The target was a DNA-binding HxlR family transcriptional regulator from Actinomycetota.

Target sequence: MTHATGPGSYTGYCPQVQFAAELIGRRWTAAIIGVLTDLGHARFKDIRCRVPGLSDRLLADRLEELEGIGVVAQCPDAIGYSITEKGRELGPILCQLAAWSDRWSTELGDRPGRRAS

Starting nanobody sequence: QVQLQESGGGLVQAGGSLRLSCKASGIISKRMAMTWYRQAPGKERELVALITSSGSTYTVDSVKGRFTISRDNVQNTVYLEMNNLKPEDTAVYYCNARFLSQPESYWGQGTQVTVSS

Modelled complex:
């Protein structure tokens, strides 16, 4: 992302929205955050079994990325991961995304011609 | 399965207060995000406030400062404290429960809130 700070900056988008959307939109990242938000704390295996199709290698990579930006943290004296204060702020955002998706998915499912009944 | 029962609705004068409750069946409800929606006559159902299982909240701008959402995980109940009520708050209020890590979502039957001038 370029740093656009001078007169005549012509950035045609919001870099903050773009960064957040690309973070949440990385494969499995929203699911991992969702598991940790629901549970508060979870071991590696607990996260994996709640996200079908998520490999150990990819889960480890995602957890490392999320730790690096402070969304999750390893527990200092226990096995597992916890959602941080920064990460907990993503919970309501994910809920609103789900609500938006539910609203429009229901309307799409009701379209004439998609399904003979 | 989770069943939700809203209560606490009624008739109140403008400027008054009400406390809505949404009682959920089962322990699993404490791992769910809980959302209050409302639907006024002739309008689409709209999100009002939500609370994640970790306690993070979001409230829409139109009711921010007047409505507060909270949860009691011992009693499996989510509350919507509504203060300084206005006639435009008149609606059927519904609670919704969902996991952020699973597709399941559950709805209550609704409770009527009527705010008279």

All structures and effects on binding were predicted computationally, not measured experimentally.

## Mutant 1

The binder change p.Ser56Asp had no appreciable predicted effect, so the starting design remained the parent sequence. In CDR2, Ser56 had hydrogen-bonded to the backbone of target Arg88 and rested against Pro92. Aspartate contacted both residues and replaced the hydrogen bond with a salt bridge to Arg88, apparently an even exchange. Binder Ser54 also lost its contact with that arginine.

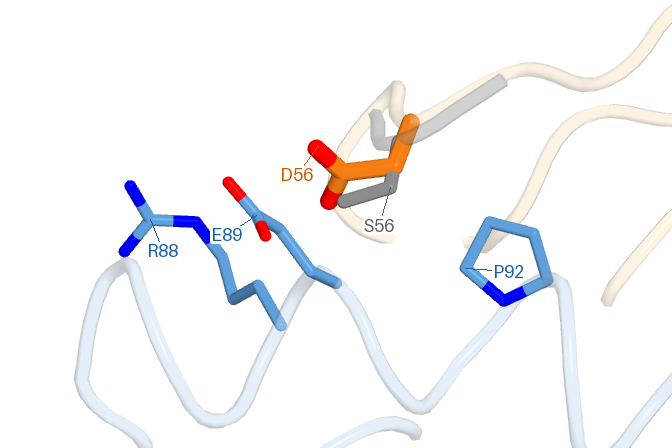
Close-up of p.Ser56Asp, with the old side chain in gray, the new one in orange and target Arg88, Glu89 and Pro92 in blue. In every panel, a dashed line is a polar contact in that particular model; the text goes by what most predictions agree on, which may be fewer bonds.

## Mutant 2

The change p.Tyr58Gly was predicted to weaken binding and was discarded. The CDR2 tyrosine had lain against target Gln96, whereas glycine made no lasting contact. Binder Leu50 now reached Gln96, but binder Arg98 lost its contact with target Ala98. The leucine seemingly could not make up for the missing ring.

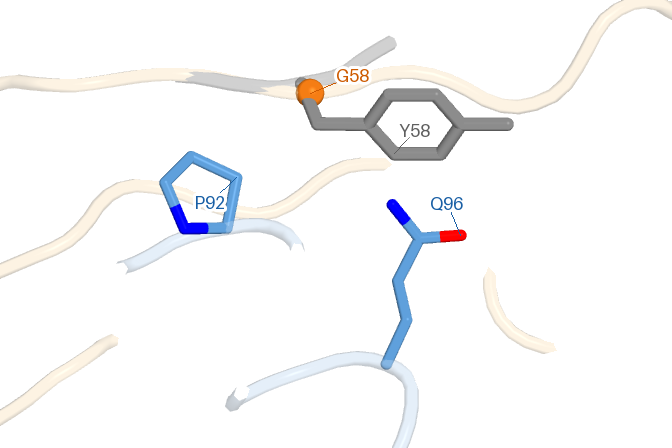
Binder p.Tyr58Gly beside target Pro92 and Gln96.

## Mutant 3

A large predicted loss followed p.Ala33Ile, which was not retained. Ala33, in CDR1, had only grazed target Cys95, and the mutant could not be placed reliably on the target. There may have been too little room for a larger, branched side chain.

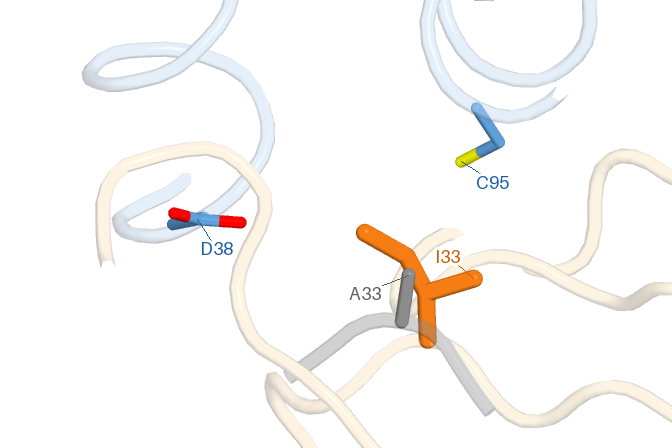
The site of p.Ala33Ile, with target Asp38 and Cys95.

## Mutant 4

The predicted effect of p.Ser101Asn was strongly negative, and serine was kept. This CDR3 residue had contacted target Val35 and hydrogen-bonded to target Asp38 through both its backbone and its side chain. Asparagine gave no dependable model of the complex. Although also a hydrogen-bond donor, its longer amide probably could not reproduce the fit of the small hydroxyl.

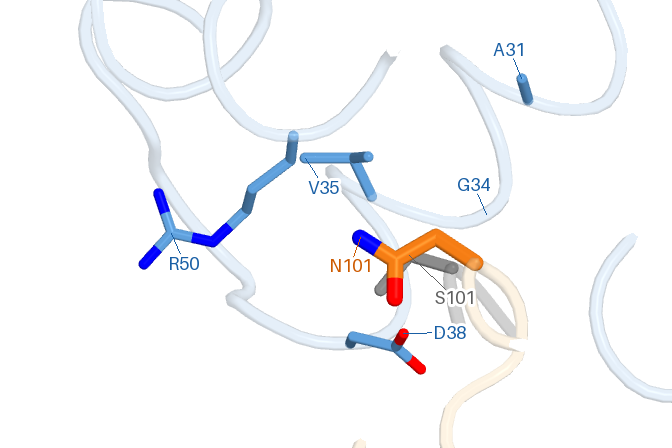
Binder p.Ser101Asn among target Ala31, Gly34, Val35, Asp38 and Arg50.

## Mutant 5

The change p.Leu50Ile was expected to enhance affinity and entered the parent sequence. Leucine at this CDR2 position had sat against target Pro92 and Cys95. Isoleucine preserved those contacts and added Gln96 on the same helix. Because the two side chains are equal in size and both hydrophobic, the benefit probably came from shape.

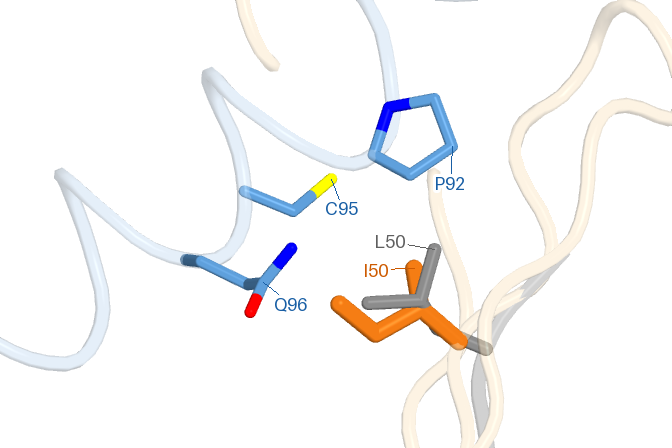
Close-up of p.Leu50Ile with target Pro92, Cys95 and Gln96.

## Mutant 6

Introducing p.Ser105Asp was expected to hurt binding, and the parent sequence was left unchanged. Ser105, in CDR3, had made no persistent contact with the target. Aspartate brought a negative charge close to target Asp102, making repulsion the likely cause.

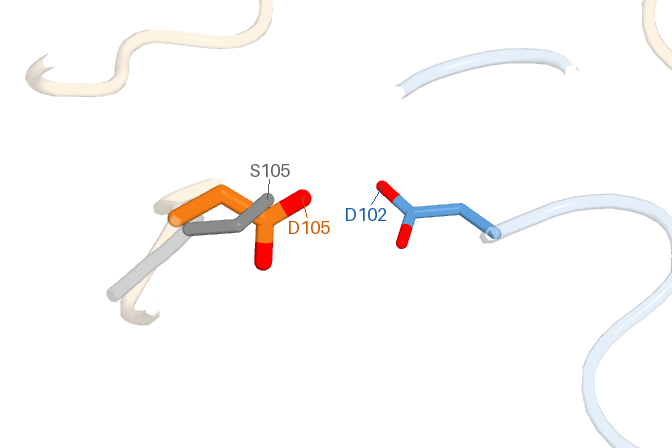
Binder p.Ser105Asp near target Asp102.

## Mutant 7

The predicted effect of p.Arg31Asn was neutral, and it was not adopted. In CDR1, Arg31 had leaned on target Leu39 while lying near the like charge of target Arg50. Asparagine only brushed target Asp38 and Leu39. Relief of repulsion may have offset the reduced packing.

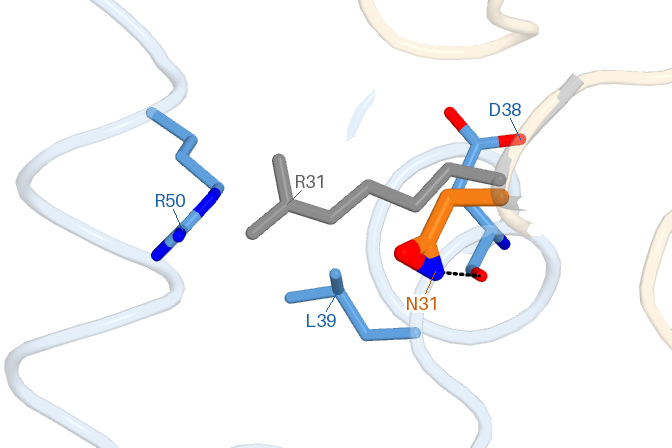
The site of p.Arg31Asn, with target Asp38, Leu39 and Arg50.

## Mutant 8

The change p.Arg31Ile was predicted to weaken binding greatly and was dropped. Arginine had reached target Leu39, but with isoleucine the binder's placement was too uncertain for contacts to be assigned. Since asparagine had been tolerated, the position appeared to need either polarity or a side chain without branching next to the backbone.

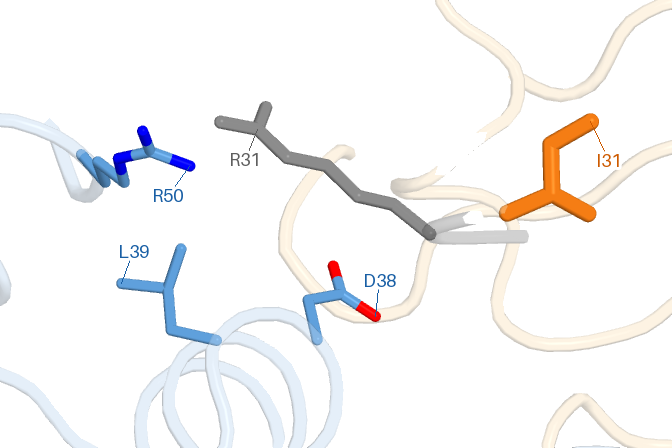
Binder p.Arg31Ile beside target Asp38, Leu39 and Arg50.

## Mutant 9

On the parent sequence carrying Ile50, p.Ser56Asp left predicted binding essentially unchanged and was not kept. The hydrogen bond to the backbone of target Arg88 again gave way to packing and a salt bridge with that residue, while contact with target Pro92 persisted. Charged groups must shed water to pair, which may have limited the return.

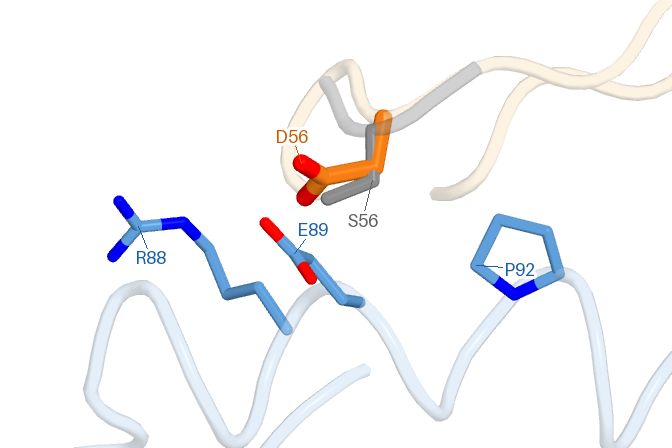
Close-up of p.Ser56Asp with target Arg88, Glu89 and Pro92.

## Mutant 10

The change p.Ser105Arg was expected neither to help nor to hurt, so serine stayed. Where serine had lacked a stable partner, arginine lay against target Asp102 and formed a salt bridge with it. The cost of immobilizing a long, flexible side chain may have cancelled the attraction. A predicted penalty for like charge at this position thus did not imply a reward for opposite charge.

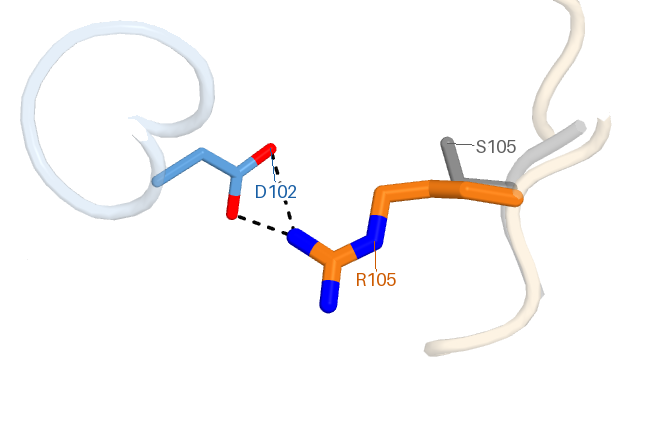
Binder p.Ser105Arg near target Asp102.

## Mutant 11

The predicted effect of p.Thr52Ile was negative, and the change was set aside. Both side chains at this CDR2 position contacted target Gly91 and Pro92. With isoleucine, however, binder Ser56 lost its hydrogen bond to the backbone of target Arg88, and binder Arg31 no longer rested on target Leu39. The extra bulk or the missing hydroxyl may have shifted the surrounding loops.

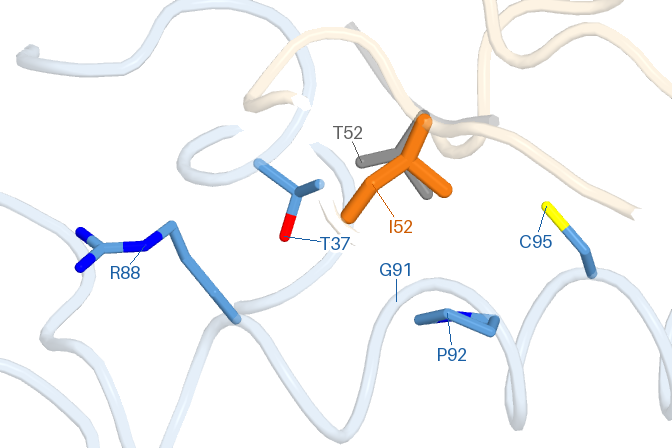
Binder p.Thr52Ile among target Thr37, Arg88, Gly91, Pro92 and Cys95.

## Mutant 12

The change p.Leu100Gly was expected to reduce affinity sharply and was rejected. Leu100, in CDR3, had nestled among target Gly34, Thr37, Gly91, Leu94 and Cys95, with its backbone hydrogen-bonded to target Asp38. No reliable binding mode emerged for glycine, which probably both removed a hydrophobic anchor between the target helices and loosened the loop.

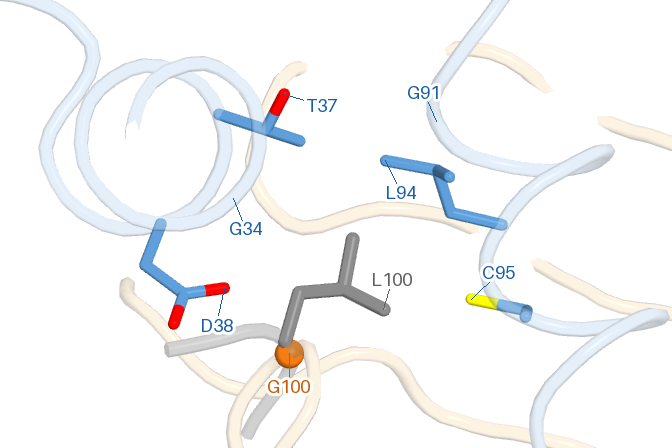
The p.Leu100Gly mutant laid onto the parent's pose, with target Gly34, Thr37, Asp38, Gly91, Leu94 and Cys95.

## Mutant 13

With p.Ser54Leu came a predicted gain, and this mutant became the parent sequence. The CDR2 serine had contacted only target Arg88. Leucine held that contact and extended to target Thr37 and the loop residue Gly40. Its nonpolar side chain presumably covered surface that serine had left open.

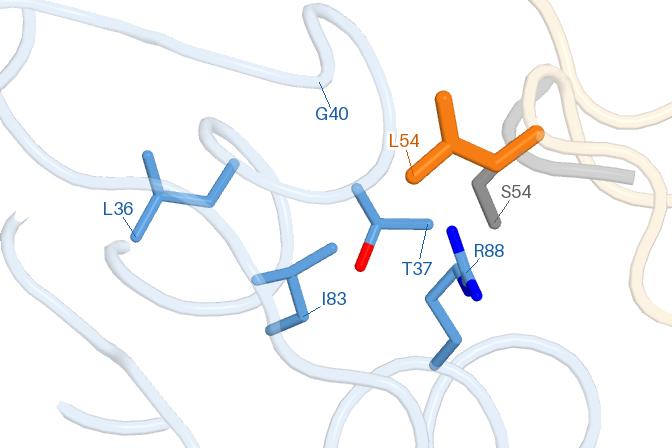
Close-up of p.Ser54Leu with target Leu36, Thr37, Gly40, Ile83 and Arg88.

## Mutant 14

In the presence of binder Ile50 and Leu54, p.Arg31Asn was again predicted to be neutral and was not carried forward. Packing against target Leu39 and proximity to target Arg50 were replaced by glancing contacts with Asp38 and Leu39. Arginine itself therefore seemed dispensable at this binder position.

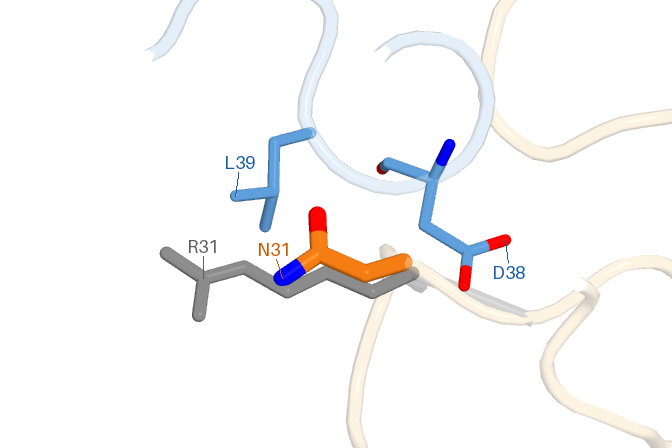
Binder p.Arg31Asn beside target Asp38 and Leu39.

## Mutant 15

The change p.Tyr58Arg produced a large predicted loss, and tyrosine was retained. Its ring had packed against target Gln96, whereas the arginine mutant had no well-defined position on the target. Together with the glycine result, this suggested that side-chain length was not enough and that a flat, uncharged ring suited the site.

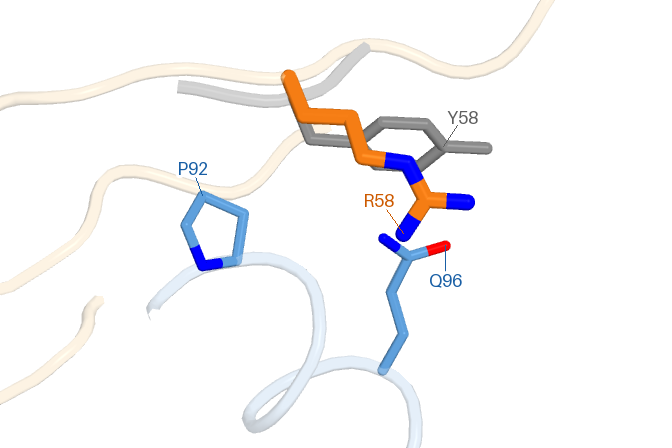
The p.Tyr58Arg mutant superimposed on the parent's pose, with target Pro92 and Gln96.

## Mutant 16

Predicted binding was about the same after p.Leu54Thr, and leucine stayed in the parent sequence. Threonine maintained the contacts with target Thr37 and Arg88 but did not reach Gly40. Contact with Thr37, shared by leucine and threonine but absent with serine, may therefore have been the useful addition at this position.

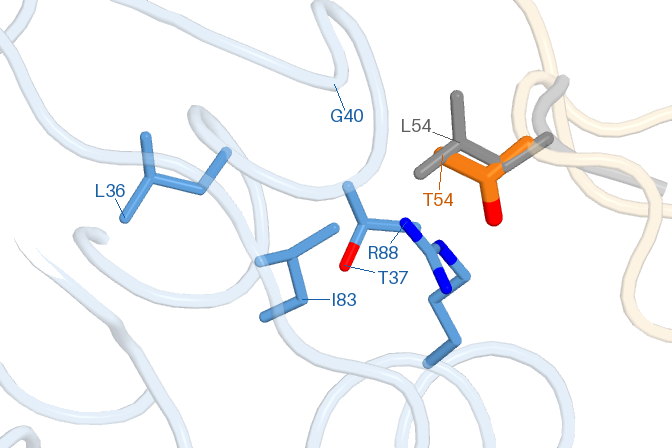
The site of p.Leu54Thr, with target Leu36, Thr37, Gly40, Ile83 and Arg88.

## Mutant 17

Repeated on the parent sequence carrying Leu54, p.Arg31Ile was expected to hurt binding severely and was discarded. Arginine had contacted target Leu39, while isoleucine once more yielded no trustworthy complex. Contacts could not explain the result, although the contrast with asparagine again pointed to polarity or loop geometry.

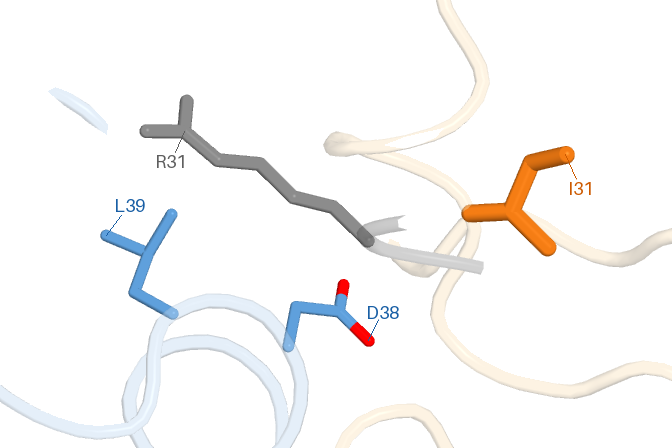
The p.Arg31Ile mutant laid onto the parent's pose, with target Asp38 and Leu39.

## Mutant 18

The change p.Phe99Arg was predicted to weaken binding and was not adopted. Phe99, in CDR3, had only skimmed target Asp38. Arginine made fuller contact with it, though without a salt bridge, and binder Arg31 was no longer near target Arg50. These contacts did not account for the loss; the aromatic ring may have helped to shape the loop.

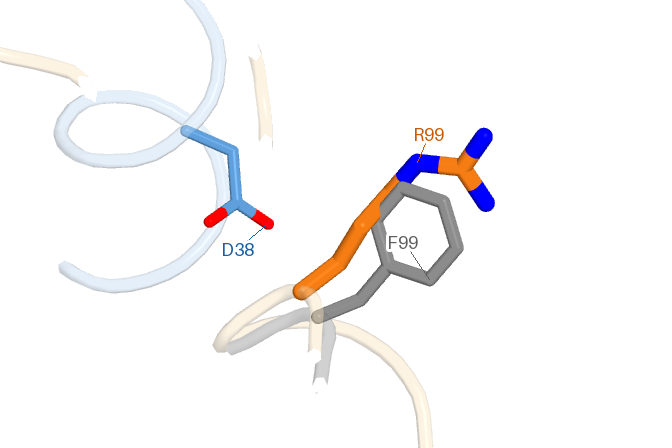
Binder p.Phe99Arg near target Asp38.

## Mutant 19

On the parent sequence carrying Ile50 and Leu54, p.Ser56Asp was predicted to strengthen binding and was kept. As before, aspartate stayed against target Pro92 and traded serine's hydrogen bond to the backbone of target Arg88 for packing and a salt bridge. This time, the backbone of binder Leu54 also gained a hydrogen bond to Arg88. The same change had been neutral alongside Ser54, suggesting that Leu54 and Asp56 cooperated in holding the arginine.

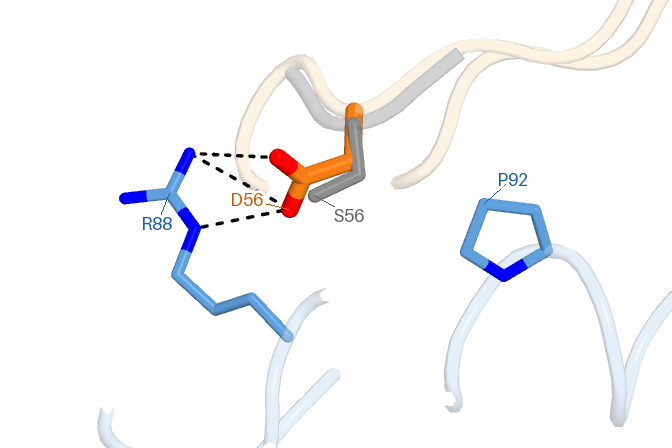
Close-up of p.Ser56Asp with target Arg88 and Pro92.

## Final design

The best design carried p.Leu50Ile + p.Ser54Leu + p.Ser56Asp, all in CDR2. It showed a large predicted gain over the starting nanobody, and its interface was modelled with confidence.

Final sequence: QVQLQESGGGLVQAGGSLRLSCKASGIISKRMAMTWYRQAPGKERELVAIITSLGDTYTVDSVKGRFTISRDNVQNTVYLEMNNLKPEDTAVYYCNARFLSQPESYWGQGTQVTVSS

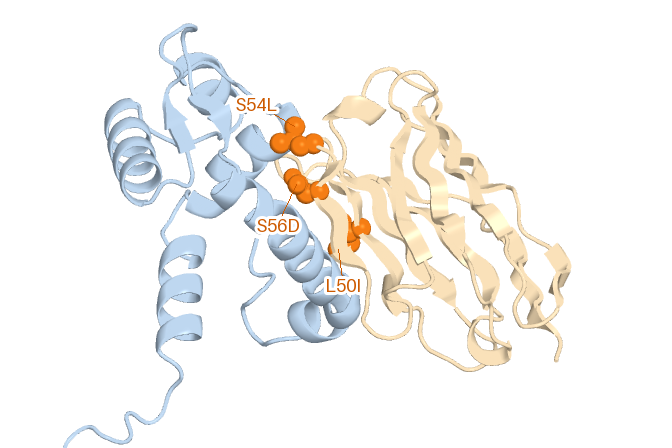
The whole final complex, with the target in pale blue, the binder in pale orange and the side chains from p.Leu50Ile + p.Ser54Leu + p.Ser56Asp as orange spheres.

## What the predictions favored

The modelled interface rested mainly on CDR2 and CDR3. In CDR3, the predictions favored a hydrophobic leucine at binder position 100, seated between the target helices, and a small serine at 101, hydrogen-bonded to target Asp38. Phenylalanine was preferred to arginine at 99. Binder Arg98 and framework Glu44 formed salt bridges with target Asp102 and Arg103, respectively, and binder Ser53 hydrogen-bonded to the backbone of target Thr37 and Asp38, but these binder positions were never varied.

In CDR2, the predictions favored isoleucine at 50, threonine at 52 and an aromatic tyrosine at 58, along the target helix from Gly91 to Gln96. Binder position 54 did best with a side chain able to reach target Thr37, either leucine or threonine. An aspartate at 56, paired with target Arg88, was expected to help only once binder Leu54 was present.

The predictions disfavored stripping the side chain from binder position 58 or 100, enlarging Ala33, Thr52 or Ser101, placing arginine at 58, and putting a negative charge at 105 near target Asp102. Binder position 31 accepted polar arginine or asparagine but not isoleucine. Overall, they favored extending the packing of CDR2 while preserving the existing anchors, and a new salt bridge alone was not enough for a predicted gain.